Scientist: The target is PRTRC system protein E from Sphingomonadales: MAKFNPNMLVPAEKQGNTSNARSAKEVLVANIDKQKHLFNNPEDDGKPTFKVDGDNVLFTLRVSNTALVLGQYEQDGVKADVREMQVPKAHFVEALDFLKDKVVAGEMDSQLAALDEKKQARVAKLRATRAAGKDKAKA

The starting minibinder is: SEELEELIKGFSPKEQEQLRNQSRINRENLEKAGVSPEEAREIVLEALEEAKKEVAENGGKFPPALLFAFDFAVYLKVKERQ

Predicted structure:
Amino acid sequence: MAKFNPNMLVPAEKQGNTSNARSAKEVLVANIDKQKHLFNNPEDDGKPTFKVDGDNVLFTLRVSNTALVLGQYEQDGVKADVREMQVPKAHFVEALDFLKDKVVAGEMDSQLAALDEKKQARVAKLRATRAAGKDKAKA
Amino acid sequence: SEELEELIKGFSPKEQEQLRNQSRINRENLEKAGVSPEEAREIVLEALEEAKKEVAENGGKFPPALLFAFDFAVYLKVKERQ
């Protein structure tokens, strides 16, 4: 009895992709926890998004390789987004916990939704380009 | 309060309103967490004074937004009391 059916072949990526997706907020919280871990364990594997500069730490919070806006600076009516923060090294872990609490409270939700929307638009455009290439080949 | 008004009078009217609102929110949150009204007022005034100092001394290396510095200073003072 043949057990093989060509219609049962699926990409392994497809099987795992749809059931285990984390929200952008969950990813951000996990990323913050990872940065705390790397700061406390500098020899461990991972990509720090912080730099120790003397008694200070400079850092960003990132999702999908995009630094989040963490504050706004205004001088003489000119506003600028702040994505890189500086904090005394002694308070870095506390600053990350403080920012994590803000994320959990929903203060980053607008930015996270915008990033997800931009990501979905990029994926849809890529799929449309591939579909157009197939149709061209048939003509 | 008159202490709060003295701390904020050097800022624009819009900034003063933001600081009054955030001061009120911070006090209310501390009181909900069991901090006495007098202690909550003291924590908020001290945190704002420290945040002003940090912003004034910030050569571009400390968070430039005064509201962020204020909230973080309140957070730190709560943590040190625990």

All structures and binding outcomes here are computed, not measured. In the first trial, what do binder mutations F72Y and Y75F do to affinity?

Colleague: Predicted affinity decreases sharply. Binder F72 originally sits against target V87, H91, E94, A95 and F98, and binder Y75 against target E94 and F98. A hydroxyl at 72 may be costly to bury, but the variant has no reliable pose to check.

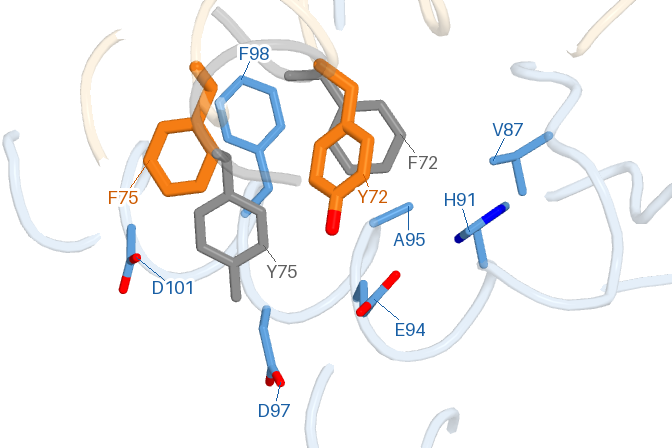
F72Y and Y75F, with old side chains gray and new ones orange, near target H91, E94 and F98 in blue. Only one of the repeated predictions is pictured each time, with dashes for its possible hydrogen bonds; some don't hold up in repeat predictions, and the text doesn't count them.

Scientist: Do P64V and F68V give stronger binding than the reference, our best design so far?

Colleague: No, predicted binding weakens greatly. Binder P64 meets target Y73 and V82, while binder F68 covers target M85, F98 and L99. Valine may be too short for that hydrophobic patch, though the variant's placement is uncertain.

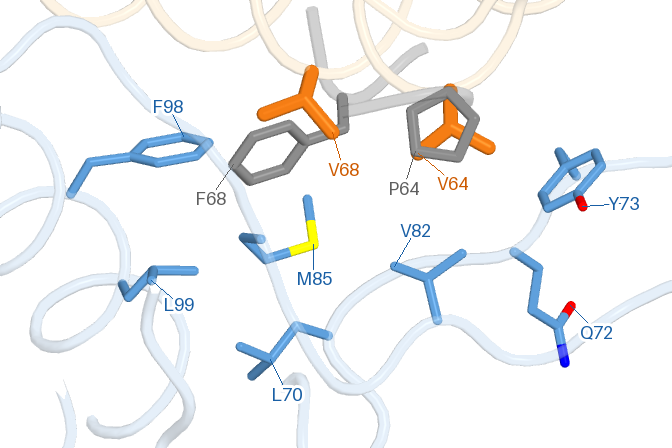
P64V and F68V near target Y73, V82, M85 and F98.

Scientist: In which direction do F62L and F68N push binding?

Colleague: Far downward in the prediction, with no dependable pose. Binder loop residue F62 has no stable target contact to lose, while polar asparagine at 68 probably suits target M85, F98 and L99 poorly.

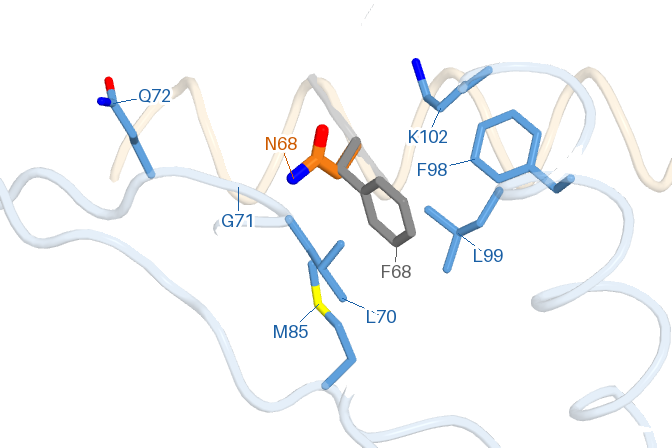
F68N overlaid on the reference pose, near target M85, F98 and L99.

Scientist: F62L with K79E: keep or toss?

Colleague: Toss; modelled binding is much worse. Binder K79 only grazes target E94. Glutamate could repel that residue, but with no trustworthy pose, the contacts hardly explain so large a loss.

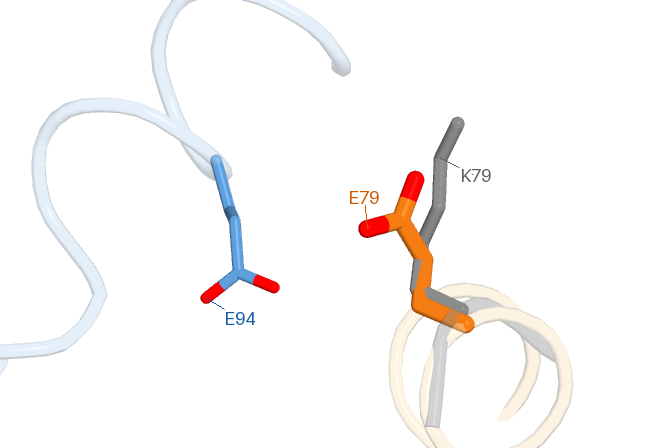
K79E overlaid on the reference pose, near target E94.

Scientist: Evaluate the effect of F68M and L76K on affinity.

Colleague: Computed affinity drops steeply, and the binder finds no clear position. It gives up the ring facing target M85, F98 and L99 and the leucine against target H91 and E94. Either loss could matter.

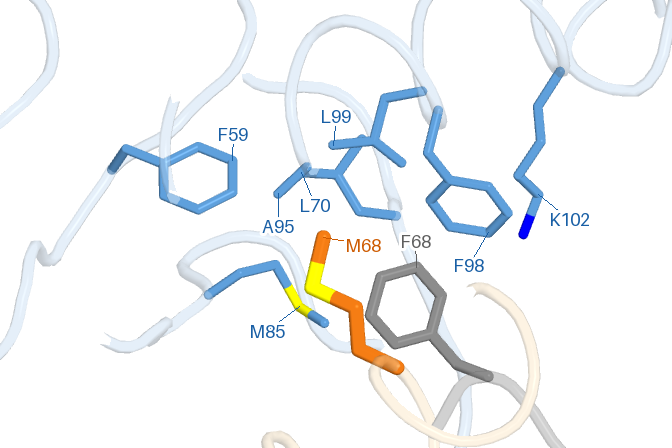
F68M near target M85, F98 and L99.

Scientist: Do P63E and L76Q strengthen binding?

Colleague: No, it is predicted to be far weaker, with the docking unresolved. Binder P63 makes no lasting contact but may shape the start of helix 4. Glutamine at 76 may fit target H91 and E94 less well than leucine.

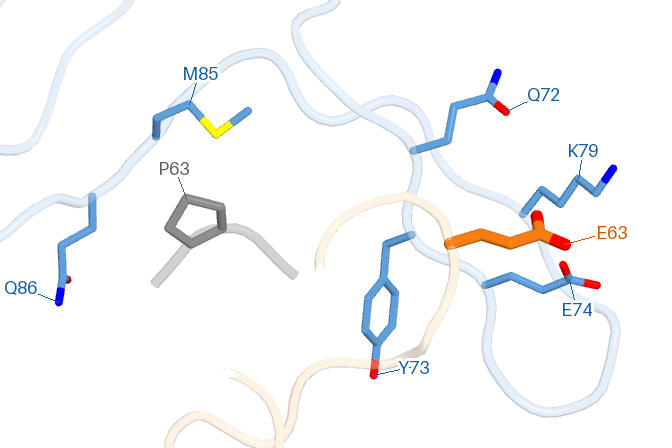
P63E overlaid on the reference pose, near target Q72, Y73 and E74.

Scientist: Which way do A65S and F72L move binding?

Colleague: Strongly upward in the prediction, making this the reference. Binder S65 now brushes target M85 and Q86, and the smaller L72 retains target A95 and F98. The pose shifts: binder F68 gains target V87 and A95, and binder E54 hydrogen-bonds to target H91, which binder L76 leaves. Leucine may give F68 room to settle, though neither mutation is tested alone.

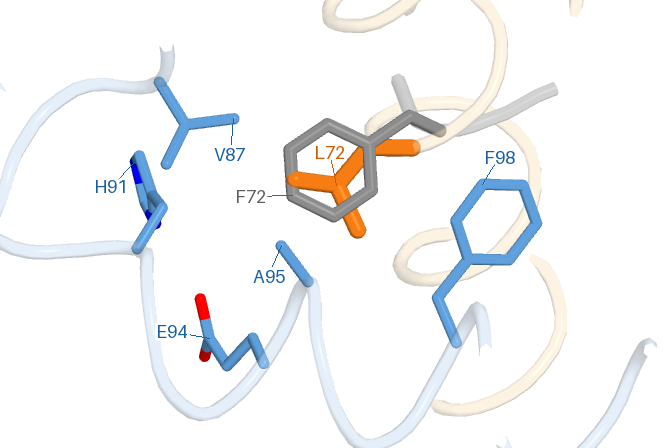
F72L near target V87, H91, A95 and F98.

Scientist: Keep or toss F68I with L72S?

Colleague: Toss; expected binding worsens greatly, and no convincing pose emerges. Both original side chains cover target A95 and F98, so shrinking them probably strips the interface's hydrophobic center.

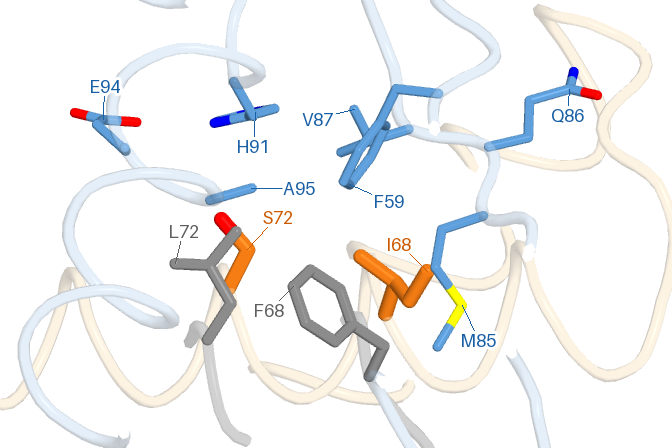
F68I and L72S near target M85, V87 and A95.

Scientist: How do K14E and Q22E affect affinity?

Colleague: Predicted affinity increases, and both join the reference. Binder K14 only skims target D76, whereas E14 lies against target E74 and Q75 and hydrogen-bonds to the backbone of D76 and G77. Those bonds seem to outweigh repulsion from the nearby acids. Binder residue 22 has no consistent contact either way.

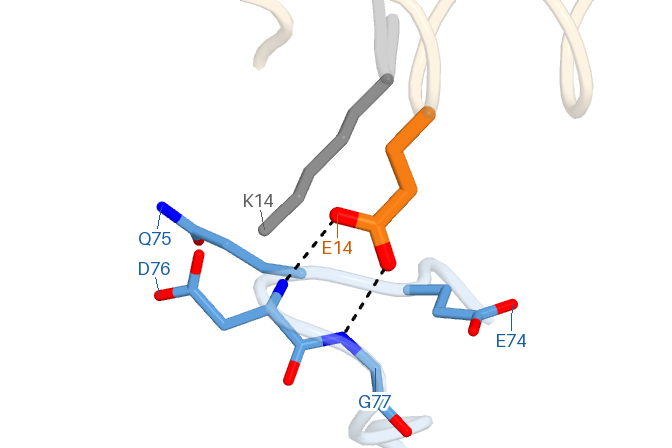
K14E near target E74, Q75, D76 and G77.

Scientist: Do L72M and L76M bind more strongly than the reference?

Colleague: No, modelled binding weakens. Binder residue 72 trades target E94 for H91, while 76 stays on E94. Binder K79 gains a salt bridge to target D101, but binder E54 loses its hydrogen bond to target H91, perhaps disturbed by the longer methionine.

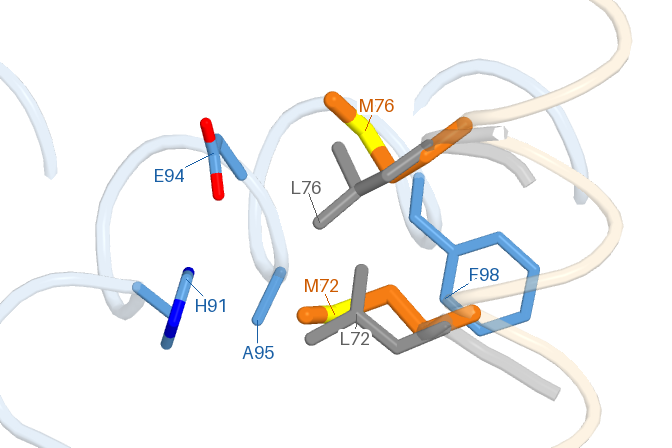
L72M and L76M near target H91, E94, A95 and F98.

Scientist: Where do Q18N and N58S push binding?

Colleague: Nowhere much in the prediction, so the reference stands. Binder N18 preserves the hydrogen bond to target E74's backbone. Binder residue 58 goes from grazing target Q86 to meeting D55 and P88 and hydrogen-bonding with N56. Binder E14 loses its bond to target G77, possibly offsetting that gain.

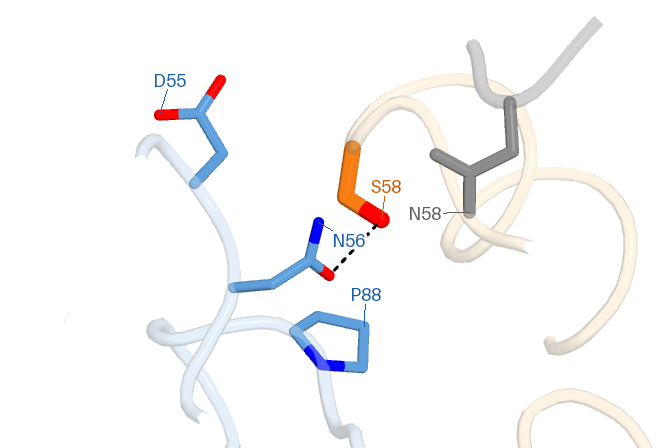
N58S near target D55, N56 and P88, with the old binder overlaid on the new pose.

Scientist: E14K, E54K, D71S and Y75P: keep or toss?

Colleague: Toss; computed binding is far worse, without a credible pose. In the reference, binder E14, E54 and Y75 hydrogen-bond to the target's D76 loop, H91 and D101 respectively, and binder D71 rests on target F98. All are put at risk, and proline probably disrupts helix 4.

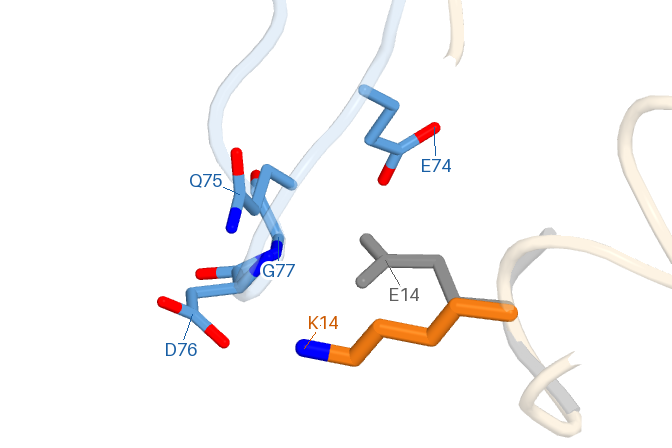
E14K overlaid on the reference pose, near target E74, Q75, D76 and G77.

Scientist: Evaluate E14D, P64Q, S65N and F68L.

Colleague: Predicted affinity decreases greatly. Binder D14 loses target Q75 and G77, and binder Q64 loses target Y73. Binder L68 reaches target F59 but gives up V87, A95 and L99. A new hydrogen bond from binder N65 to target Q86's backbone apparently cannot compensate.

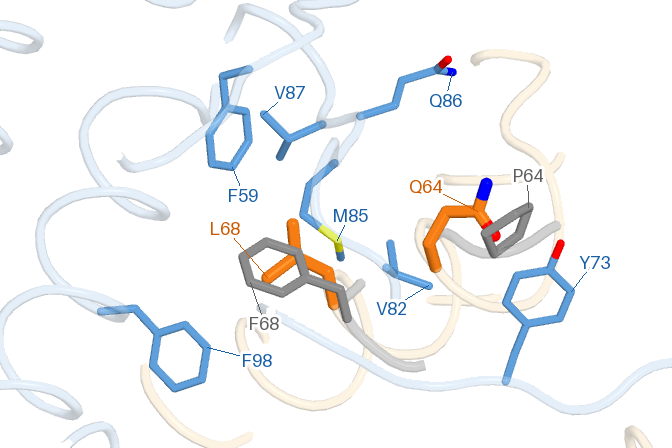
F68L and P64Q near target F59, Y73, V82, M85 and F98.

Scientist: Do Q18K, D71W, Y75R and L76A bring stronger binding?

Colleague: No, it is predicted to weaken severely. In a different pose, binder W71 spans target E94, D97 and F98 and hydrogen-bonds to D101. However, binder positions 18, 75 and 76 all disengage, suggesting that one large ring cannot replace contacts spread across the site.

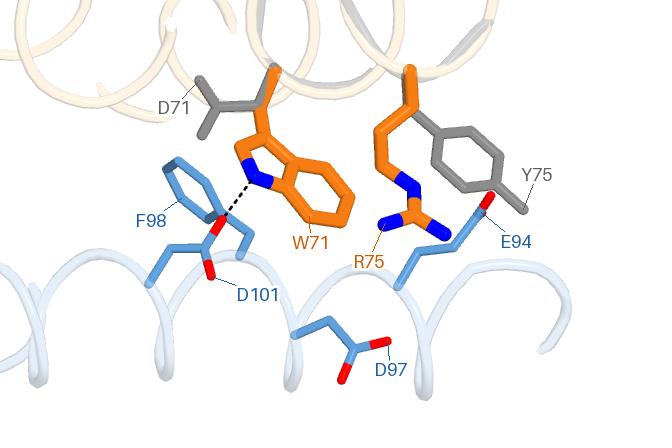
D71W and Y75R near target E94, D97, F98 and D101, with the old binder overlaid on the new pose.

Scientist: In which direction do E14K and L72F push binding?

Colleague: Far downward, as modelled. Binder K14 lets go of the target's D76 loop despite its complementary charge. Binder F72 reaches target H91, the pose shifts, and binder Q18 and E54 lose their hydrogen bonds. Either reversal could be responsible.

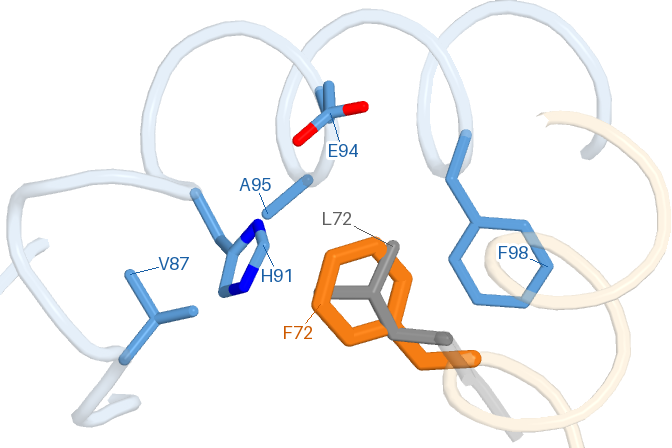
L72F near target H91, E94, A95 and F98.

Scientist: Q18N, N58S, F62G and P63I: keep or toss?

Colleague: Keep; predicted binding improves, giving a new reference. Binder N18 and S58 repeat their earlier contacts. Binder F62's glancing touch on target Y73 gives way to packing by binder I63 and L67, and binder K61's backbone hydrogen-bonds to target Q86. Since Q18N with N58S is about neutral, the gain seems to require the changes at 62 and 63, perhaps by letting the loop rearrange.

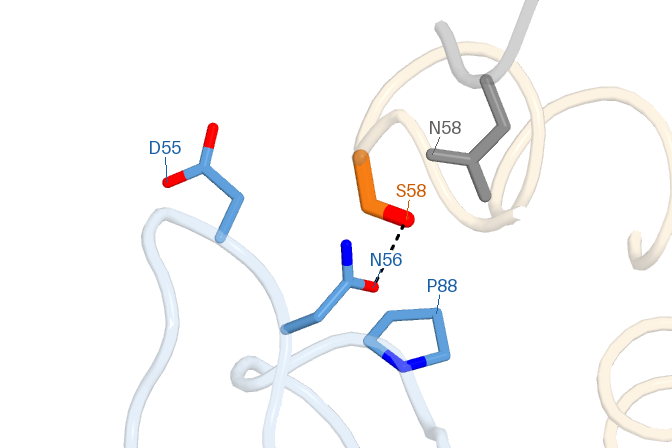
N58S near target D55, N56 and P88, with the old binder overlaid on the new pose.

Scientist: What is the effect of L72F and L76I on affinity?

Colleague: Computed affinity decreases. Binder F72 adds target M85 and V87, and binder I76 adds target H91. The pose shifts, creating backbone hydrogen bonds to target Q72 and Q86 but separating binder E14 from target Q75 and D76, which may cost more.

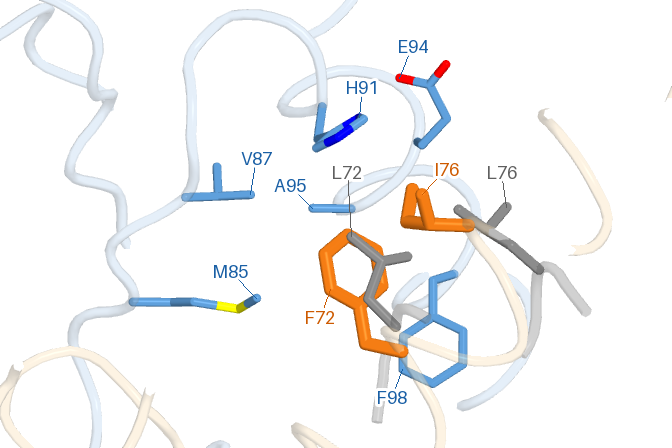
L72F and L76I near target M85, V87, H91 and E94.

Scientist: Which design is best overall?

Colleague: The one carrying K14E, Q18N, Q22E, N58S, F62G, P63I, A65S and F72L. It has a confidently modelled interface and is predicted to bind far better than the start: SEELEELIKGFSPEEQENLRNESRINRENLEKAGVSPEEAREIVLEALEEAKKEVAESGGKGIPSLLFAFDLAVYLKVKERQ

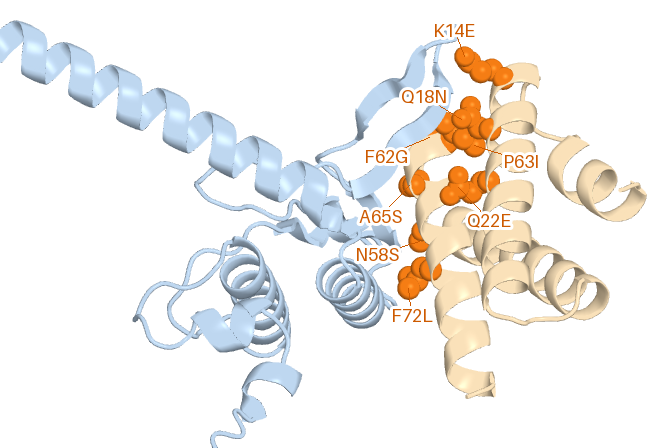
The final complex, with the target pale blue, the binder pale orange and side chains that differ from the start as orange spheres.

Scientist: What does this target want from a binder?

Colleague: The predictions favor a hydrophobic face on binder helix 4, with phenylalanine at 68 against target F59, M85, V87, A95, F98 and L99, and leucines at 72 and 76. Binder Y75 supplies a ring for target F98 and a hydrogen bond to D101, while nonpolar binder I63, P64 and L67 cover target Y73, following a glycine at 62.

Around that center, they favor hydrogen-bonding side chains: binder E14 and N18 or Q18 for the target backbone at D76 and E74, and binder E54 for target H91. They disfavor designs with smaller or polar residues at binder 68, aromatic rings at 72, lysine at 14, or replacements for Y75 and L76. Because the mutations come in groups, each single-position preference remains an inference.